# Refining a nanobody against Macrodomain Ter protein

Target, Macrodomain Ter protein (possibly a single domain of it): MIQYQQTEVNMKDEKIISFDEYLNEGWFERQWSRYKAGEDARSIKKLAKMHTKLLHIEQKAKQNKYRYEAVRFNYEHIKMNVLDAKKLINKLRYKKGISQELVQAMDKLDIELDRLNDFAVEGLHELMIQHKL

Starting binder, a 122-residue nanobody: QVQLVESGGGLVQAGGSLRLSCAASGLDFGLYSMGWFRQAPGKEREFVAAINERGSTNYADSVKGRFTISRDNSKNTQYLQMNSLKPEDTAVYYCAAGLSNKVTREEYYDYWGQGTQVTVSS

The predicted pose of the binder on its target:
Amino acid sequence: MIQYQQTEVNMKDEKIISFDEYLNEGWFERQWSRYKAGEDARSIKKLAKMHTKLLHIEQKAKQNKYRYEAVRFNYEHIKMNVLDAKKLINKLRYKKGISQELVQAMDKLDIELDRLNDFAVEGLHELMIQHKL
Amino acid sequence: QVQLVESGGGLVQAGGSLRLSCAASGLDFGLYSMGWFRQAPGKEREFVAAINERGSTNYADSVKGRFTISRDNSKNTQYLQMNSLKPEDTAVYYCAAGLSNKVTREEYYDYWGQGTQVTVSS
């Protein structure tokens, strides 16, 4: 039934799970079927795609540390996509009939978006120090 | 185009009160943590107070119990109520906005106002 890409596992701290993987864990199956066919399902799939895209940009930023402009672009790109994802979460949170379990799932995604934003902010700050003006 | 505009600064005697306002435009205000920083002449800018998107507050130790931060999302405005003012509170006060819950560090704020002067005479 469920397929998902395995995310990079951090053996020291916590497993990073994409929003798509979180939605497809077994305890959500009853709630997820409610949303599969509607406009809410399209918006939720969009959030999952946005999170997966953010994880890919994060990986690129980690891999290409030596080219100032490329690394700076990846950090700025993360910040833009985090803002867009937070706007969509906020829109979905106020829809009538939204389940409390979906709200809780979006709250967990919001925490992950904060981590990604902090990663980008710290990266941009480090780049500014290295190129001191 | 994001703008943060501070108002409410001025001259006040020690023990007095002031209320600072920060009006924001060009951003989705309810998504942002809002903060106040201040800079006295010859000193580095320091954290004063912050209120995150859910209304949780944070204060520098030097202002706890005297200052109260609040926000009104319907007006895209945050406020800093400053009571029991001391000469040491004299500074330019800056409004800031950011998406991070690391609200005491200035590098986590994306947008800044131009500042409003607060002068507390003894």

Residues are numbered sequentially along each chain, without an antibody numbering scheme. All structures and binding outcomes here were computed, not measured.

The site was helical, with a basic side (target K79, K86, K87 and R93) and an acidic side (D110, D114, D118 and E122). Target L83 and V121 offered nonpolar surface, and N90, N117 and H125 added polar groups. The nanobody met this site with all three of its binding loops, CDR1, CDR2 and CDR3.

## Trial 1: R54H + L99Y

With R54H + L99Y, predicted affinity fell far below that of the starting design. In CDR2, binder R54 had formed a salt bridge with target D107 while lying near the like-charged R93. In CDR3, L99 had rested against target L83.

Histidine is shorter than arginine and mostly neutral, while tyrosine is bulkier than leucine. The variant could not be placed reliably on the target, so its contacts were unknown and neither replacement could be singled out.

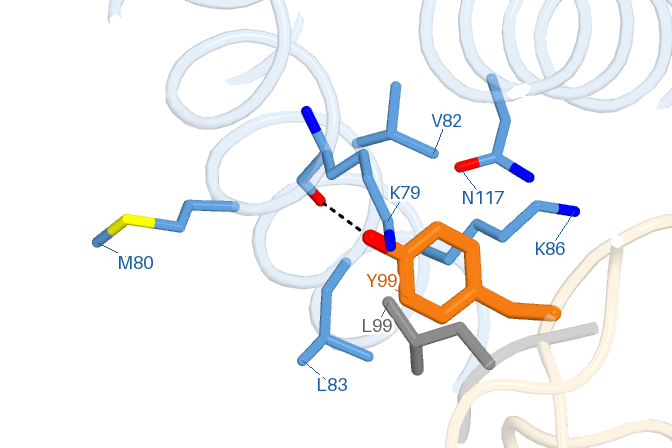
L99Y near target L83, K86 and N117, with the old side chain in gray, the new one in orange and target residues in blue. Only one of the repeated predictions is pictured each time, with dashes for its possible hydrogen bonds; the text follows the consensus of the predictions, so the two can differ.

## Trial 2: L99W + S100E

L99W + S100E was flagged for a large drop in predicted affinity. Binder S100 had hydrogen-bonded to target D118, next to the contact between L99 and target L83. Both CDR3 side chains grew, and one gained a negative charge. No dependable pose emerged, leaving crowding and repulsion as possible causes.

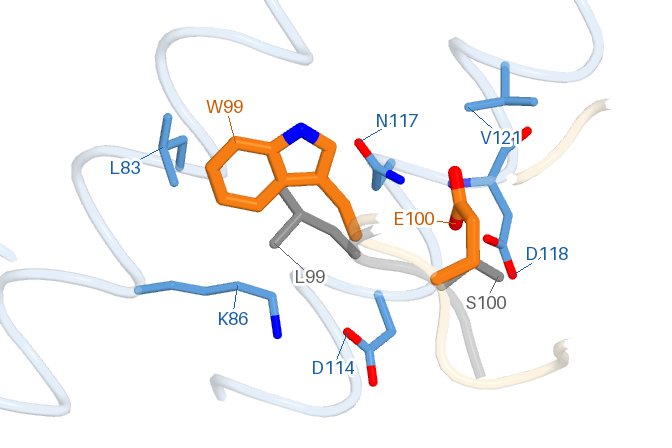
L99W + S100E laid onto the earlier design's pose, near target L83, N117 and D118.

## Trial 3: S100E

Modelled engagement of the target waned sharply with S100E alone. The binding geometry was again uncertain. Serine's small hydroxyl can donate a hydrogen bond to target D118, whereas glutamate is longer, normally cannot donate one and would repel the aspartate. This replacement was enough to account for trial 2, which therefore said little about tryptophan at position 99.

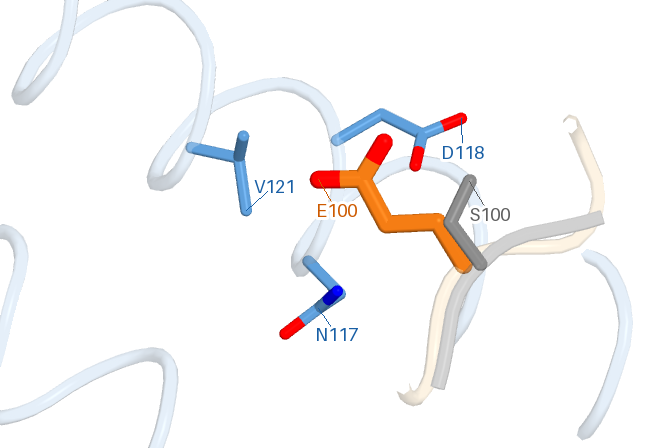
S100E laid onto the earlier design's pose, near target N117, D118 and V121.

## Trial 4: N52T + N101F + E107L

Carrying N52T + N101F + E107L, the modelled complex appeared more stable than the starting one. Binder position 52, in CDR2, had no lasting target contact before or after. In CDR3, N101 gave up a hydrogen bond to target D114, and F101 lay against that residue instead. Binder E107 had only grazed target V121 and H125, while L107 packed against both.

Leucine plausibly suited the valine and the histidine ring better than a charged side chain had, although the three effects were not separated. All three replacements were carried forward into the best design so far.

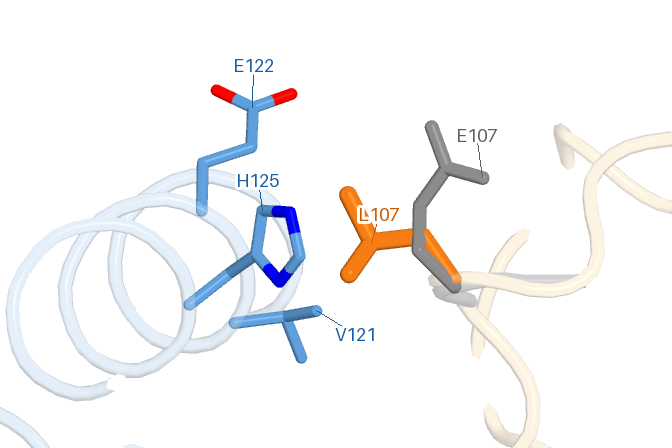
E107L beside target V121, E122 and H125, with the old binder laid onto the new pose.

## Trial 5: L31F + R54G + Y108W

L31F + R54G + Y108W raised a flag for a steep loss of predicted affinity against the best design so far. Binder L31, in CDR1, had nestled against target K86, K87 and N90. Y108, in CDR3, had covered target D118, V121 and E122 and hydrogen-bonded to E122.

Larger side chains might have disturbed either fit, and tryptophan lacks tyrosine's hydroxyl. Glycine also removed the charge that binder R54 had paired with target D107. With no trustworthy pose, these explanations could not be told apart.

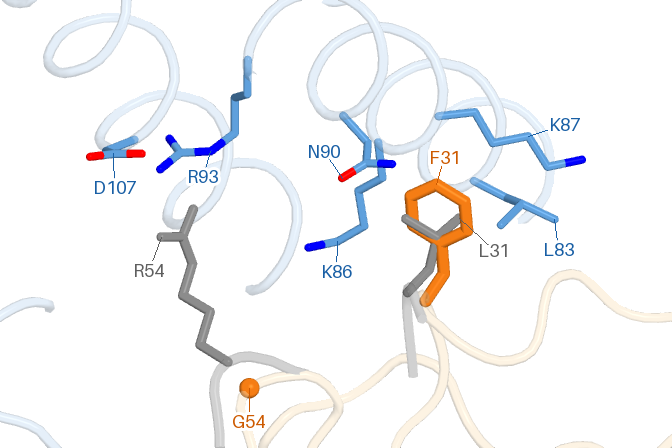
L31F + R54G near target K86, K87, N90, R93 and D107.

## Trial 6: D28E + F101L

Checked in silico, D28E + F101L looked like an upgrade in predicted binding. Binder D28, in CDR1, had begun with a salt bridge to target K87 but by now scarcely reached it. E28, one carbon longer, hydrogen-bonded to target N90. Meanwhile, L101 made only slight contact with target D114, where F101 had packed.

The extra reach at position 28 was a plausible source of the gain, though neither replacement was tried alone. Both joined the best design so far.

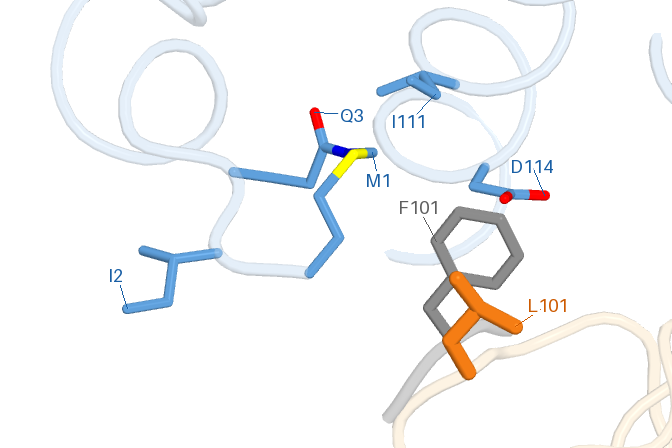
F101L near target I111 and D114.

## Trial 7: R54G + K102R + Y108V

With R54G + K102R + Y108V, affinity was expected to decrease greatly. Binder R54 had been bridging to target D107 and D110. K102, in CDR3, had lain along target D118 and formed salt bridges with D118 and E122.

Arginine kept the charge at position 102 but changed its shape and reach. Valine lacked both the ring and the hydroxyl that Y108 had presented to target V121 and E122. The variant's placement was too uncertain to show which change mattered.

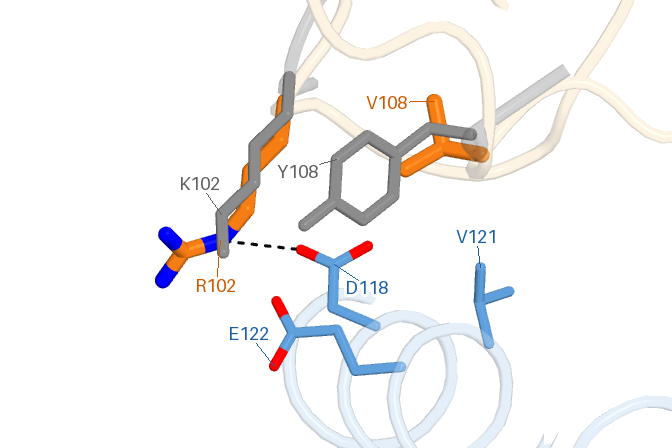
K102R + Y108V near target D118, V121 and E122.

## Trial 8: S100D

S100D was flagged for a large fall in computed affinity. No reliable pose was found. Aspartate is shorter than the glutamate of trial 3, but it still replaced the hydrogen-bond donor facing target D118 with a larger, negative group. Shortening the acid did not rescue it.

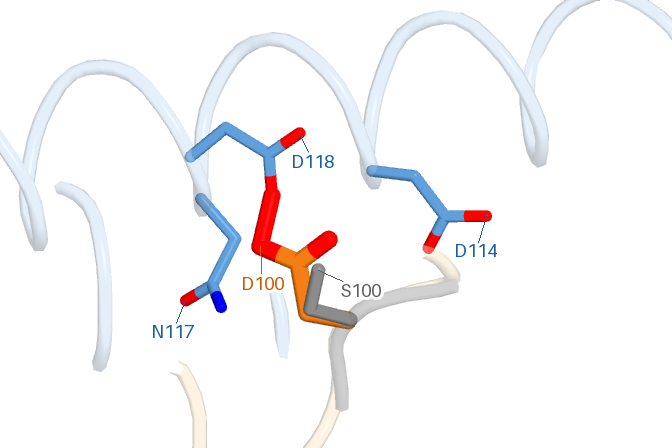
S100D near target D114, N117 and D118.

## Trial 9: L99Q + L101Y

Predicted engagement of the target weakened greatly with L99Q + L101Y. Binder Q99 kept the contact with target L83 and added a hydrogen bond to N117. Y101 packed against target D114, which L101 had only brushed.

These contacts did not explain the loss. Moving polar groups out of water may have cost more than the new interactions repaid.

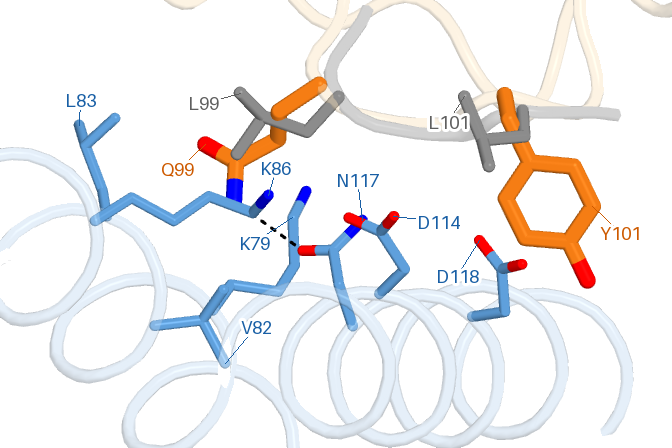
L99Q + L101Y near target L83, D114 and N117.

## Trial 10: Y32N + S100N

Carrying Y32N + S100N, the modelled complex appeared far less stable than that of the best design so far. Binder Y32, in CDR1, had lightly touched target L83, and the variant had no convincing pose.

Asparagine is neutral and can donate a hydrogen bond, so repulsion from target D118 could not explain this result. All three substitutes for S100 were larger than serine, suggesting limited room. However, losing the Y32 ring could also have unsettled the loops.

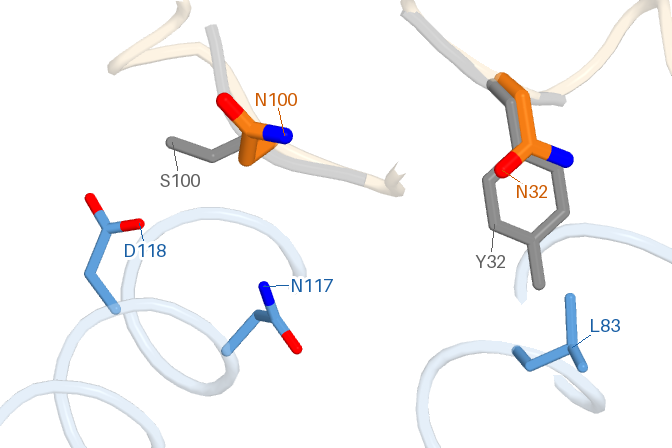
Y32N + S100N near target L83, N117 and D118.

## Trial 11: E28Y + L101F + L107S

E28Y + L101F + L107S drew a flag for a large loss of predicted affinity. Its position on the target could not be settled. Tyrosine displaced the binder glutamate that had bonded to target N90, and serine removed most of the nonpolar surface that had met V121 and H125.

F101 had been part of the improvement in trial 4, which made the other two replacements likelier causes.

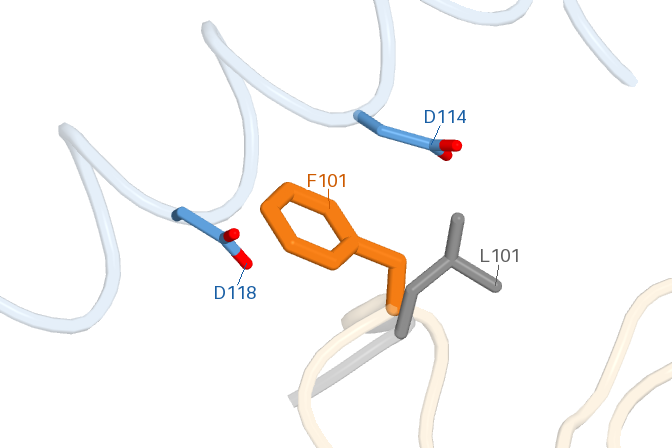
L101F laid onto the earlier design's pose, near target D114 and D118.

## Trial 12: R54G

Checked by itself, R54G left predicted binding about the same, and it was not kept. Binder G54 made no consistent target contact. The salt bridges to target D107 and D110 disappeared, but so did the positive charge near target R93, and these effects may have cancelled.

This pointed to K102R, Y108V or their combination in trial 7 and, less directly, to L31F or Y108W in trial 5.

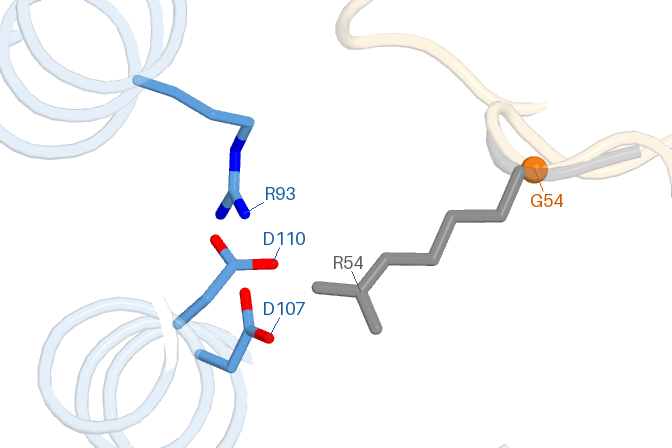
R54G near target R93, D107 and D110.

## Trial 13: L107F

With L107F, affinity for the target was predicted to increase. Binder F107 retained leucine's contacts with target V121 and H125 and extended to E122. Its broad ring probably covered more of this helix face.

Because it came alone, this replacement could be credited with the gain. It was carried forward into the best design so far.

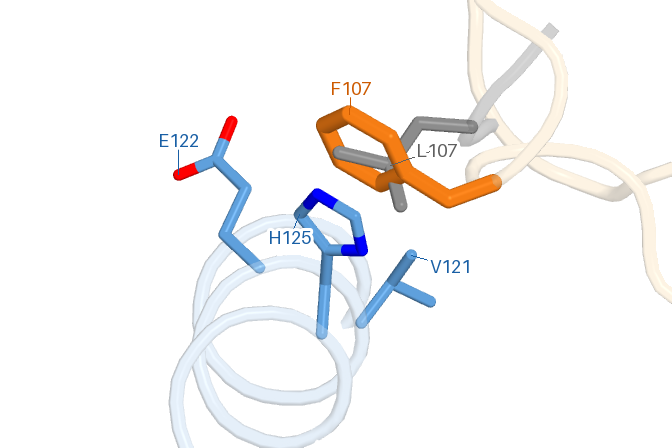
L107F against target V121, E122 and H125.

## Trial 14: Y108I + D110E

Y108I + D110E was flagged for a major decline in predicted affinity. Binder I108 still met target V121 but lost both the packing and the hydrogen bond with E122. Binder D110, in CDR3, had formed a salt bridge with target K79, whereas E110 held no stable contact.

Preserving charge had not preserved the salt bridge, perhaps because the longer side chain placed it differently. Either loss could have contributed.

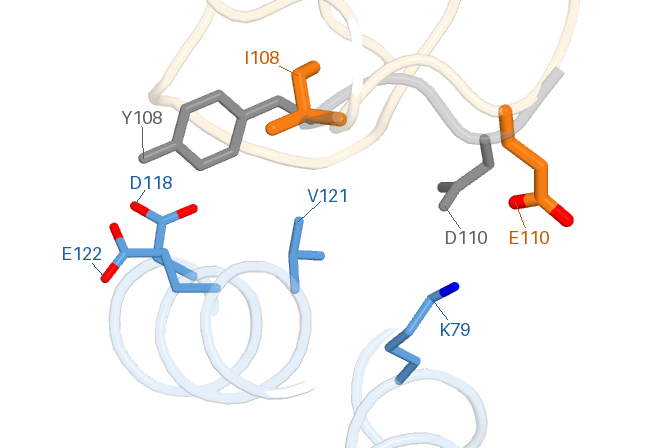
Y108I + D110E near target K79, V121 and E122.

## Trial 15: L99V + K102L + F107I

Modelled engagement dropped steeply with L99V + K102L + F107I. The binder also shifted on the target. V99 left target L83 for K86, keeping contact with N117 and gaining a backbone hydrogen bond to it. L102 lost the salt bridge to target E122, instead touching Y4 and D118, with a backbone hydrogen bond to D118. I107 kept target V121 and H125 but no longer reached E122.

Binder R54 also ended up near the like-charged target K86. The new hydrogen bonds apparently could not offset these changes.

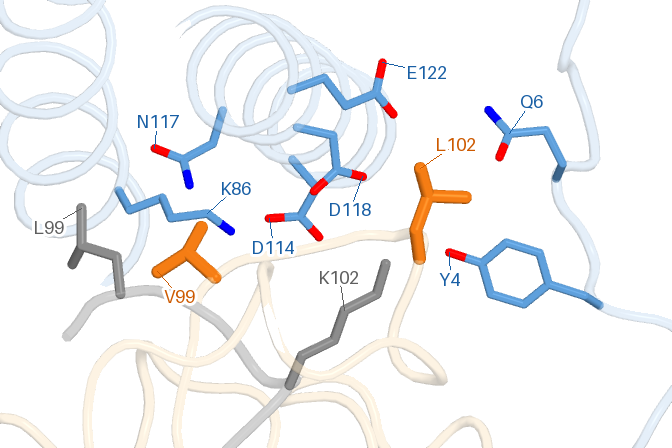
L99V + K102L near target Y4, K86, N117, D118 and E122.

## The final design

The best design overall came from trial 13: QVQLVESGGGLVQAGGSLRLSCAASGLEFGLYSMGWFRQAPGKEREFVAAITERGSTNYADSVKGRFTISRDNSKNTQYLQMNSLKPEDTAVYYCAAGLSLKVTREFYYDYWGQGTQVTVSS

It differed from the start by D28E + N52T + N101L + E107F. Its predicted binding was far better, and its modelled interface was moderately confident.

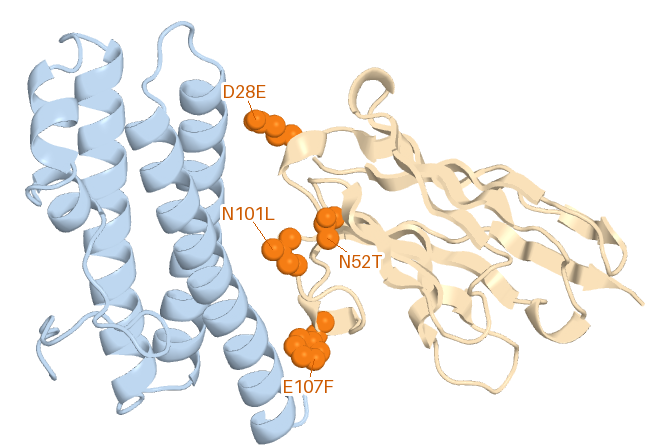
The final complex, with the target in pale blue, the binder in pale orange and side chains that differ from the start as orange spheres.

## What this target wants

The predictions favored an interface carried mainly by CDR3. The clearest evidence supported a small hydroxyl at binder position 100, facing target D118, and phenylalanine at 107, covering target V121, E122 and H125.

Combined replacements gave less direct support for the rest. Binder K102 and Y108 supplied a positive charge and a hydrogen bond to target E122, while binder D110 paired with target K79. Leucines at 99 and 101 met target L83 and D114, respectively. In CDR1, E28 reached target N90 and L31 lay against K86, K87 and N90. R54 appeared dispensable.

Above all, the predictions favored keeping acidic side chains out of position 100. They also argued for caution in replacing L99 or Y108, or in removing the contacts with target E122 and K79, even when new hydrogen bonds appeared elsewhere.